User: How does a nanobody grip a site where greasy side chains lie among charged groups and exposed backbone, when burying a polar atom without a partner costs energy? The target is molybdopterin converting factor.

Target sequence: MEIQIISFGKISEFIAHQKLEISDISNTDELKAYLETSFPLLSNMKYKLSLNKDIVQENTAISNQDTVGIMPPFSGG

Starting nanobody: QVQLQESGGGLVQPGGSLRLSCAASGLIFSLHDFSWYRQAPGKERELVATTGSSGRYTQYADSVKGRFTISRDNAKNTVSLQMNSLKPEDTAVYYCNLIAVTPRSLIDYWGQGTQVTVSS

A model of the two together, with the target as the first chain:
């Protein structure tokens, strides 16, 4: 499947806005593992995902052409 | 409230230049990533350029690389798009955009757009 990646803040410095072709990934937990393997700097930091503009609060299914945001946490201000 | 106001559009000959500007208010400007999008009649809105809040990240659509330069002035709360070597296919309404991050969701903010027309 193909998804759109949008990155925010300092994450944009090492993950560009891009389209990703992924297989064998069907939910946000699996996507996090894939992203941390693909972009090791993510595994050293706190971040949040969004799915179609909703902040991911729990493991959520991913569909083709979904938009995934990757962002620093905003809490702690 | 967040407001974005584009300016600087107009009619220009092929090979010419324009500089677009986006004034932002109602937010802490330095904390946000800003983008320029464009939409030609009958086409989907497409990303043109992005400037990151850190000032160290920029990204361009392939069709504009080497011709367009995005920049930001945090002191004046403005984002600019310098457009050089303009072509007829650059004709579109250009929109300033930011995406605000909240605890529950992302919120898009758009300006009203500024028309750029490249024609002889």
């Amino acid at each position: 499947m193909e998804i759109q990646i949008i990155s925010f803040g300092k994450i944009s410095e090492f993950i560009a806005h891009q389209k990703l072709e992924i297989s064998d990934i069907s939910n946000t937990d699996e996507l996090k593992a894939y992203l941390e393997t693909s972009f090791p700097l993510l595994s050293n930091m706190k971040y949040k995902l969004s799915l179609n503009k909703d902040i991911v609060q729990e493991n959520t299914a991913i569909s083709n052409q979904d938009t995934v945001g990757i962002m620093p946490p905003f809490s702690g201000g | 409230q967040v407001q974005l106001q584009e300016s600087g559009g107009g009619l220009v000959q092929p090979g010419g230049s324009l500089r677009l500007s986006c004034a932002a208010s109602g937010l802490i400007f330095s904390l946000h990533d800003f983008s320029w999008y464009r939409q030609a009649p009958g086409k989907e809105r497409e990303l043109v350029a992005t400037t990151g809040s850190s000032g160290r990240y920029t990204q361009y659509a392939d069709s504009v690389k080497g011709r367009f330069t995005i920049s930001r002035d945090n002191a004046k709360n403005t984002v600019s798009l310098q457009m050089n070597s303009l072509k007829p296919e650059d004709t579109a309404v250009y929109y300033c955009n930011l995406i605000a991050v909240t605890p529950r969701s992302l919120i898009d903010y758009w300006g009203q757009g500024t028309q750029v027309t490249v024609s002889s």

Model: It has to match both shape and hydrogen bonding. All structures and outcomes here are computed, and none is measured. Numbering runs sequentially along each chain, not by an antibody scheme. Each step makes substitutions in the nanobody and is compared with the template, the best design so far.

User: What does arginine 56 to lysine do? In CDR2, the arginine rests against target Glu13.

Model: Computed binding stays level. Lysine keeps both the contact and the positive charge, and the template stands.

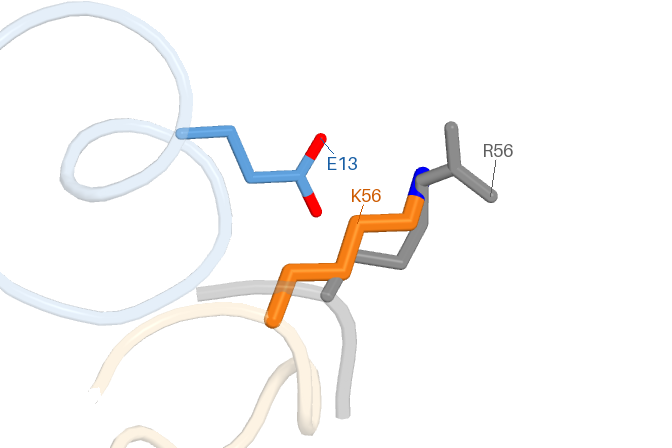
Arginine 56 to lysine beside Glu13, with the old side chain gray, the new one orange and target residues blue. The close-ups each come from a single predicted structure, whose polar contacts are dashed; some don't hold up in repeat predictions, and the text doesn't count them.

User: And arginine 104 to lysine, in CDR3? Its backbone hydrogen-bonds to that of target Ile55.

Model: The substitution is predicted to be harmless, but is not adopted. The bond persists, as suits a main-chain contact.

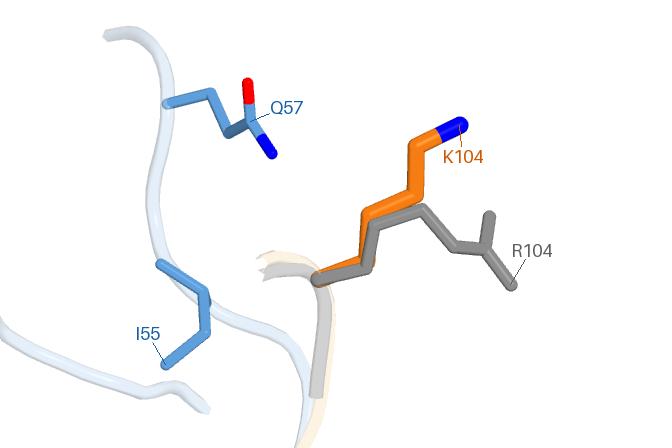
Arginine 104 to lysine, with target Ile55 and Gln57.

User: Histidine 32, in CDR1, has no steady contact with the target. What about histidine 32 to asparagine?

Model: That is expected to enhance affinity, and it enters the template. Asn32 only grazes target Phe8, but its neighbors gain contacts: Phe29 with target Phe74, Leu31 with Pro72, and Asp33 with Phe8. Two hydrogen bonds go, from Asp33 to the target's Gly9 backbone and from Ser54 to its Glu13. The smaller residue may let CDR1 settle against nonpolar surface.

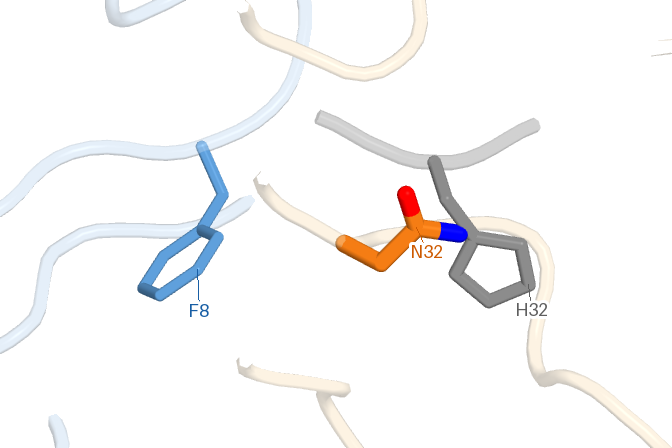
Histidine 32 to asparagine, near target Phe8.

User: Next come aspartate 33 to asparagine and arginine 56 to isoleucine, together. Asp33 now touches target Phe8 and hydrogen-bonds to His17, while Arg56 lies against Glu13.

Model: Computed binding goes up sharply, and both are carried forward. Asn33 stays on Phe8 and hydrogen-bonds to the backbone of target Ser7, while Ile56 only brushes Glu13. An amide can donate a hydrogen bond where a carboxylate cannot, which may help, but this step cannot divide the credit.

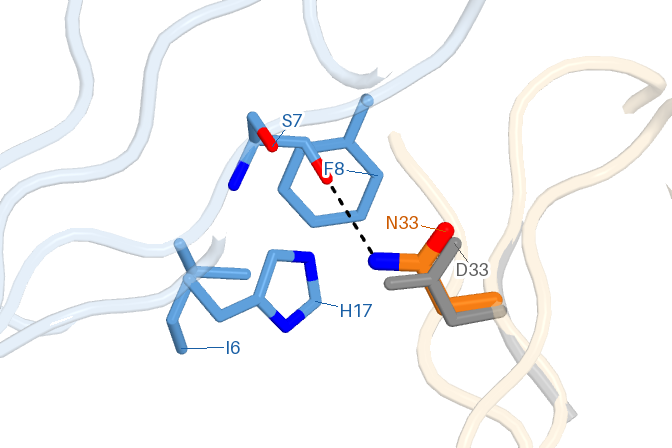
Aspartate 33 to asparagine, with target Ile6, Ser7, Phe8 and His17.

User: How does tyrosine 57 to lysine fare? This CDR2 residue covers target Ser12, Ala16 and His17, and hydrogen-bonds to the His17 backbone.

Model: The variant is less likely to bind, by the model, so tyrosine stays. Lys57 touches Ser12 and Glu13, and the binder's Thr50 picks up His17. A flexible chain probably cannot replace the broad ring and its hydrogen bond, even with an acid nearby.

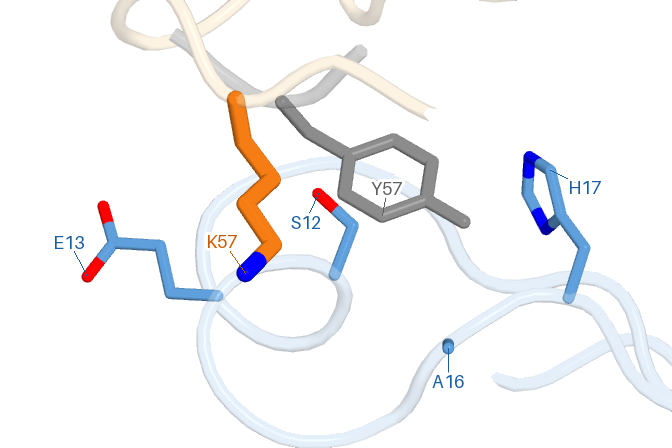
Tyrosine 57 to lysine, with target Ser12, Glu13, Ala16 and His17.

User: What about arginine 104 to tyrosine, at that backbone pairing with target Ile55?

Model: No real change in affinity is expected, and the template stands. The pairing survives with a very different side chain, suggesting that the main chain does the work.

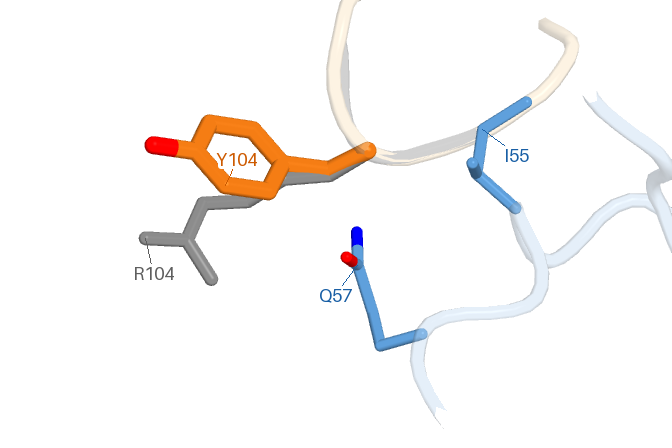
Arginine 104 to tyrosine, with target Ile55 and Gln57.

User: And serine 105 to glutamine? The serine skims target Lys53, Asp54 and Ile55.

Model: Computed binding holds steady, so serine remains. Glutamine skims the same residues, apparently finding no use for its extra reach.

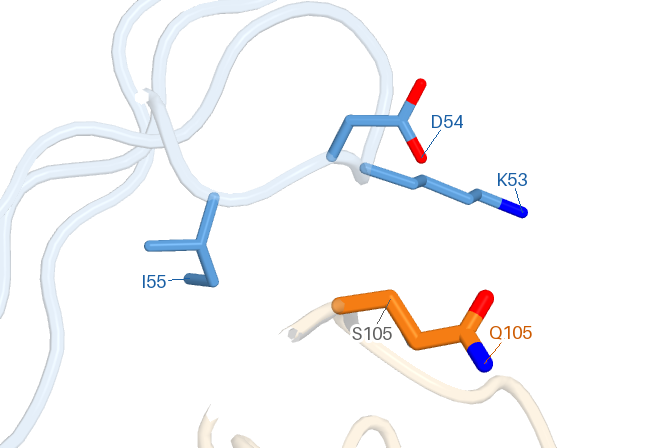
Serine 105 to glutamine, beside target Lys53, Asp54 and Ile55.

User: Glutamine 59 hydrogen-bonds to the backbone of target His17. What follows from glutamine 59 to alanine?

Model: It is predicted to be harmless, though the template keeps glutamine. Alanine makes no lasting contact, so the bond seems to be worth little, perhaps because water can replace it.

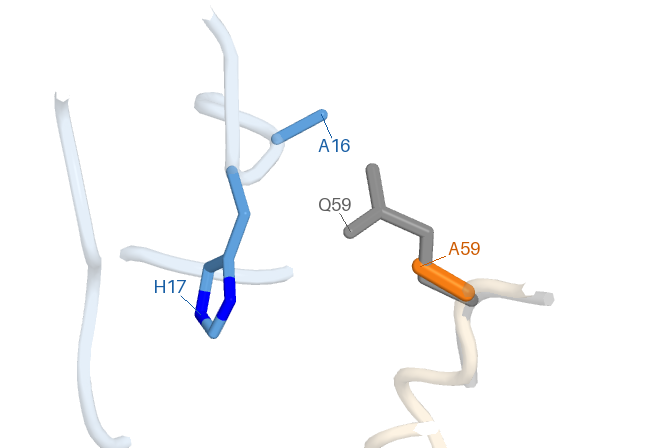
Glutamine 59 to alanine, near target Ala16 and His17.

User: In CDR3, valine 101 sits against target Phe8 and Met71. What does valine 101 to phenylalanine do?

Model: It is expected to reduce affinity greatly, and is dropped. The ring touches target Ile55, Met71 and Phe74 but leaves Phe8. Added nonpolar bulk apparently does not make up for that shift.

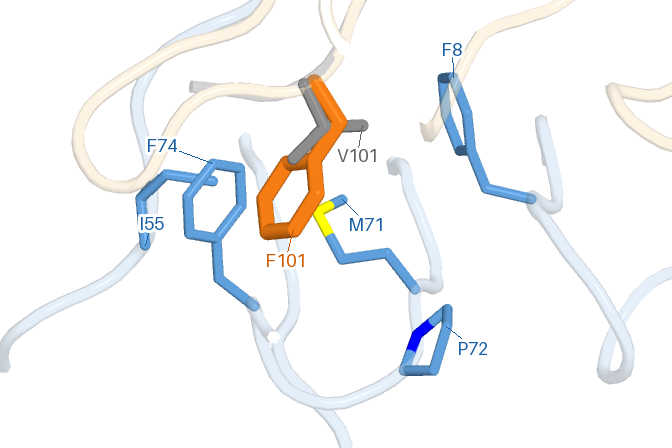
Valine 101 to phenylalanine, among target Phe8, Ile55, Met71, Pro72 and Phe74.

User: And valine 101 to tyrosine, from the same contacts with Phe8 and Met71?

Model: This design is more likely to bind, by the model, and becomes the template. Tyr101 keeps both contacts, adds target Phe74 and hydrogen-bonds to the Pro72 backbone. The backbone of binder Pro103 also gains a bond to target Gln57. Since phenylalanine lacks only the hydroxyl, that group probably anchors the ring where it can still reach Phe8.

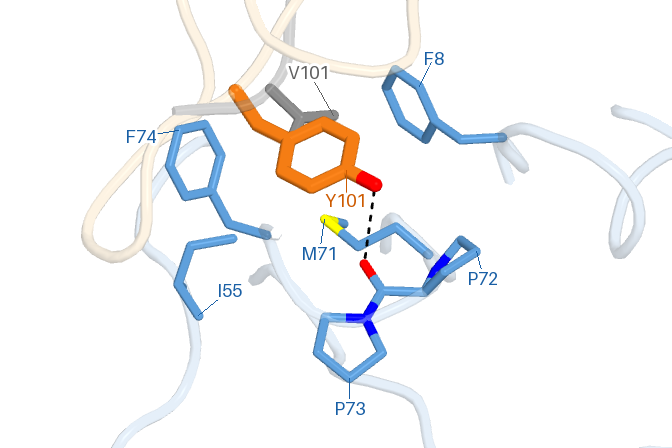
Valine 101 to tyrosine, among target Phe8, Met71, Pro72 and Phe74.

User: What happens with asparagine 33 to aspartate? The asparagine touches target Phe8 and bonds to the Ser7 backbone.

Model: Computed binding goes down steeply, and Asn33 stays. Aspartate trades those contacts for target His17, to which it hydrogen-bonds. Binder Leu31 loses Pro72, and Tyr57 loses Ser12 and Ala16. This isolates position 33, where a neutral hydrogen-bond donor seems to fit much better than a charge. The contribution of Ile56 remains unknown.

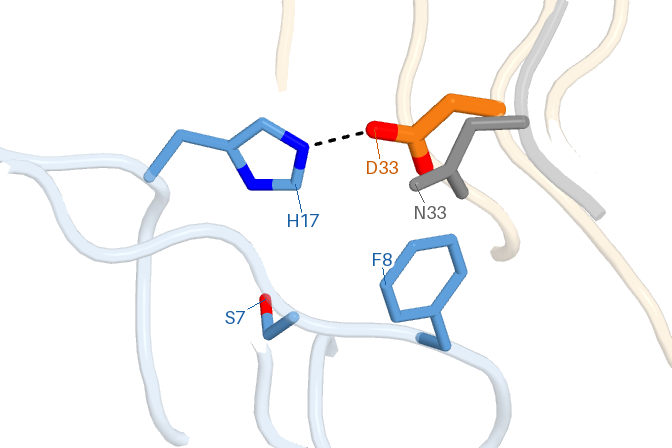
Asparagine 33 to aspartate, with target Ser7, Phe8 and His17.

User: Now asparagine 33 to serine with leucine 106 to glutamine? Asn33 holds target Ser7 and Phe8. Leu106 nestles among Phe8, Ser50, Lys53 and Met71, pairing backbones with Lys53.

Model: Together they are predicted to be very harmful, and neither is kept. The model cannot place this binder reliably, so there are no new contacts to read. Serine may be too short, or glutamine too polar for its surroundings, but neither can be singled out.

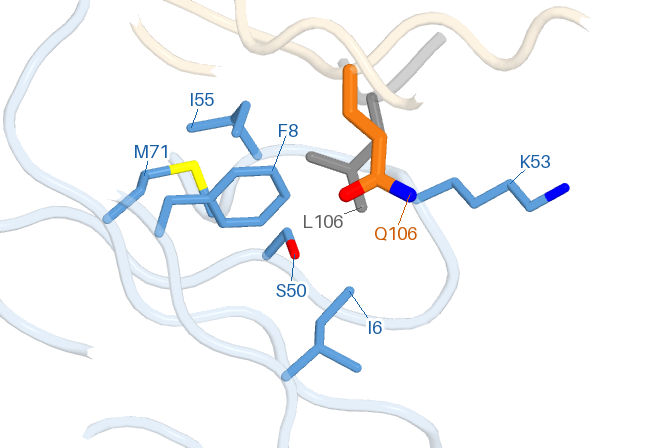
Leucine 106 to glutamine, laid onto the earlier design's pose, with target Phe8, Ser50, Lys53 and Met71.

User: What about tyrosine 57 to lysine in the present template? The tyrosine still spans target Ser12, Ala16 and His17, with its backbone bond to His17.

Model: Here it is expected to reduce affinity greatly, and is set aside. Lysine again reaches only Ser12 and Glu13, which supports a need for the ring or its bond. These contacts do not explain why the penalty is larger now.

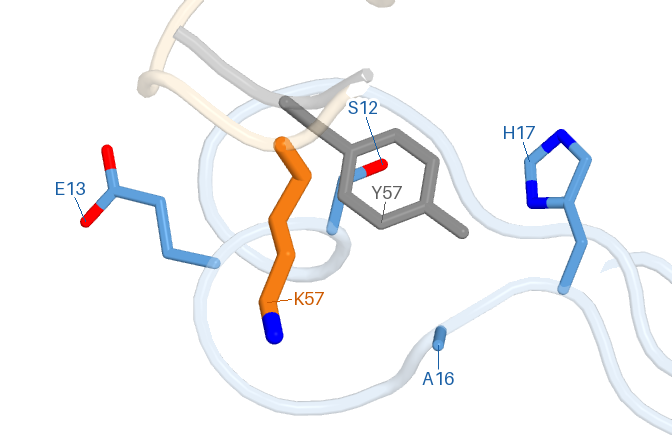
Tyrosine 57 to lysine, beside target Ser12, Glu13, Ala16 and His17.

User: And isoleucine 56 to leucine? The isoleucine only brushes target Glu13.

Model: The variant is about as likely to bind, by the model, so isoleucine stays. Leucine's contact is just as faint, and branching seems unimportant here.

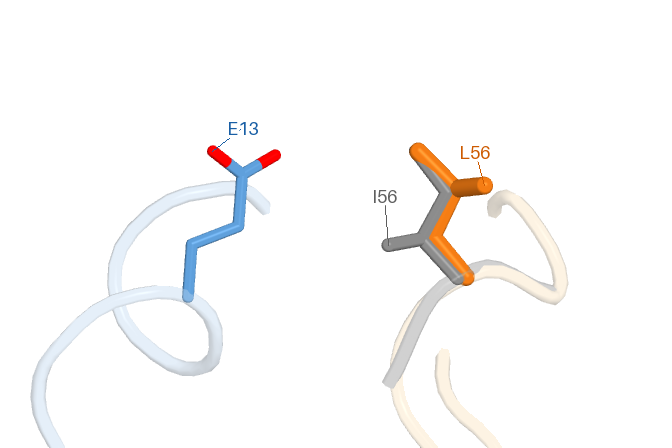
Isoleucine 56 to leucine, near target Glu13.

User: What does leucine 106 to phenylalanine do, amid target Phe8, Ser50, Lys53 and Met71?

Model: Computed binding goes down a long way, and leucine is retained. No trustworthy arrangement of the complex emerges. The ring may be too bulky or too flat for the space, though that is only an inference.

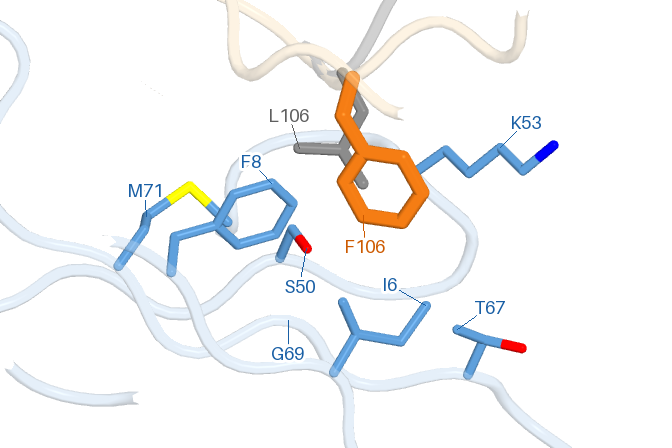
Leucine 106 to phenylalanine, with target Phe8, Ser50, Lys53 and Met71.

User: And tyrosine 101 to leucine? The tyrosine contacts target Phe8, Met71 and Phe74 and bonds to the Pro72 backbone.

Model: It is predicted to be strongly harmful, so tyrosine stays. Like phenylalanine, leucine touches Ile55, Met71 and Phe74, with neither the Phe8 contact nor the Pro72 bond. Binder Pro103 loses its bond to target Gln57, while Asp108 gains packing against target Lys53. Valine and tyrosine both reach Phe8, which may explain why they fare better.

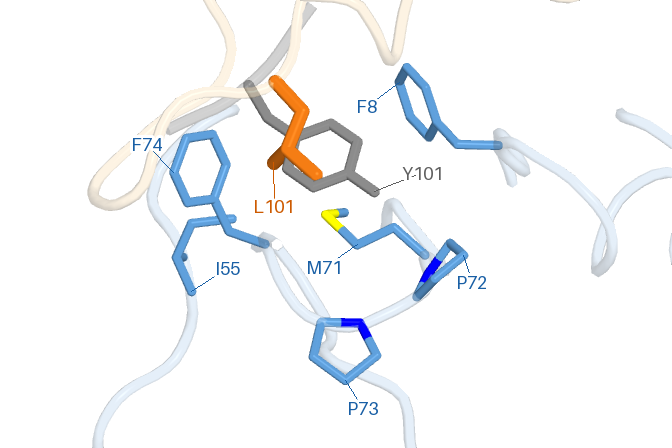
Tyrosine 101 to leucine, among target Phe8, Ile55, Met71, Pro72 and Phe74.

User: Which design is best overall, and what does this target want?

Model: The best carries Asn32, Asn33, Ile56 and Tyr101. It is far more likely to bind than the starting design, by the model, and its interface is predicted with confidence.

Final nanobody: QVQLQESGGGLVQPGGSLRLSCAASGLIFSLNNFSWYRQAPGKERELVATTGSSGIYTQYADSVKGRFTISRDNAKNTVSLQMNSLKPEDTAVYYCNLIAYTPRSLIDYWGQGTQVTVSS

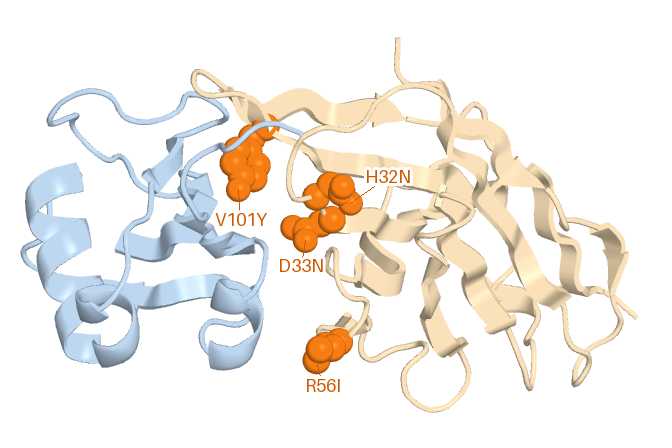
The whole final complex, with the target pale blue, the binder pale orange and side chains that differ from the start as orange spheres.

The predictions favor surrounding target Phe8 with binder Asn33, Ile99, Tyr101 and Leu106, while satisfying nearby backbone groups. They favor a neutral amide at 33 for target Ser7, tyrosine at 101 for Pro72, leucine at 106 beside Met71, and tyrosine at 57 across Ser12, Ala16 and His17. Asparagine is preferred to histidine at 32, perhaps for seating CDR1.

Binder positions 56, 59, 104 and 105 tolerate the single substitutions tried. Asp108 forms a salt bridge with target Lys53, but its value is untested. The predictions argue against aspartate at 33, lysine at 57, phenylalanine or leucine at 101, phenylalanine at 106, and serine at 33 combined with glutamine at 106.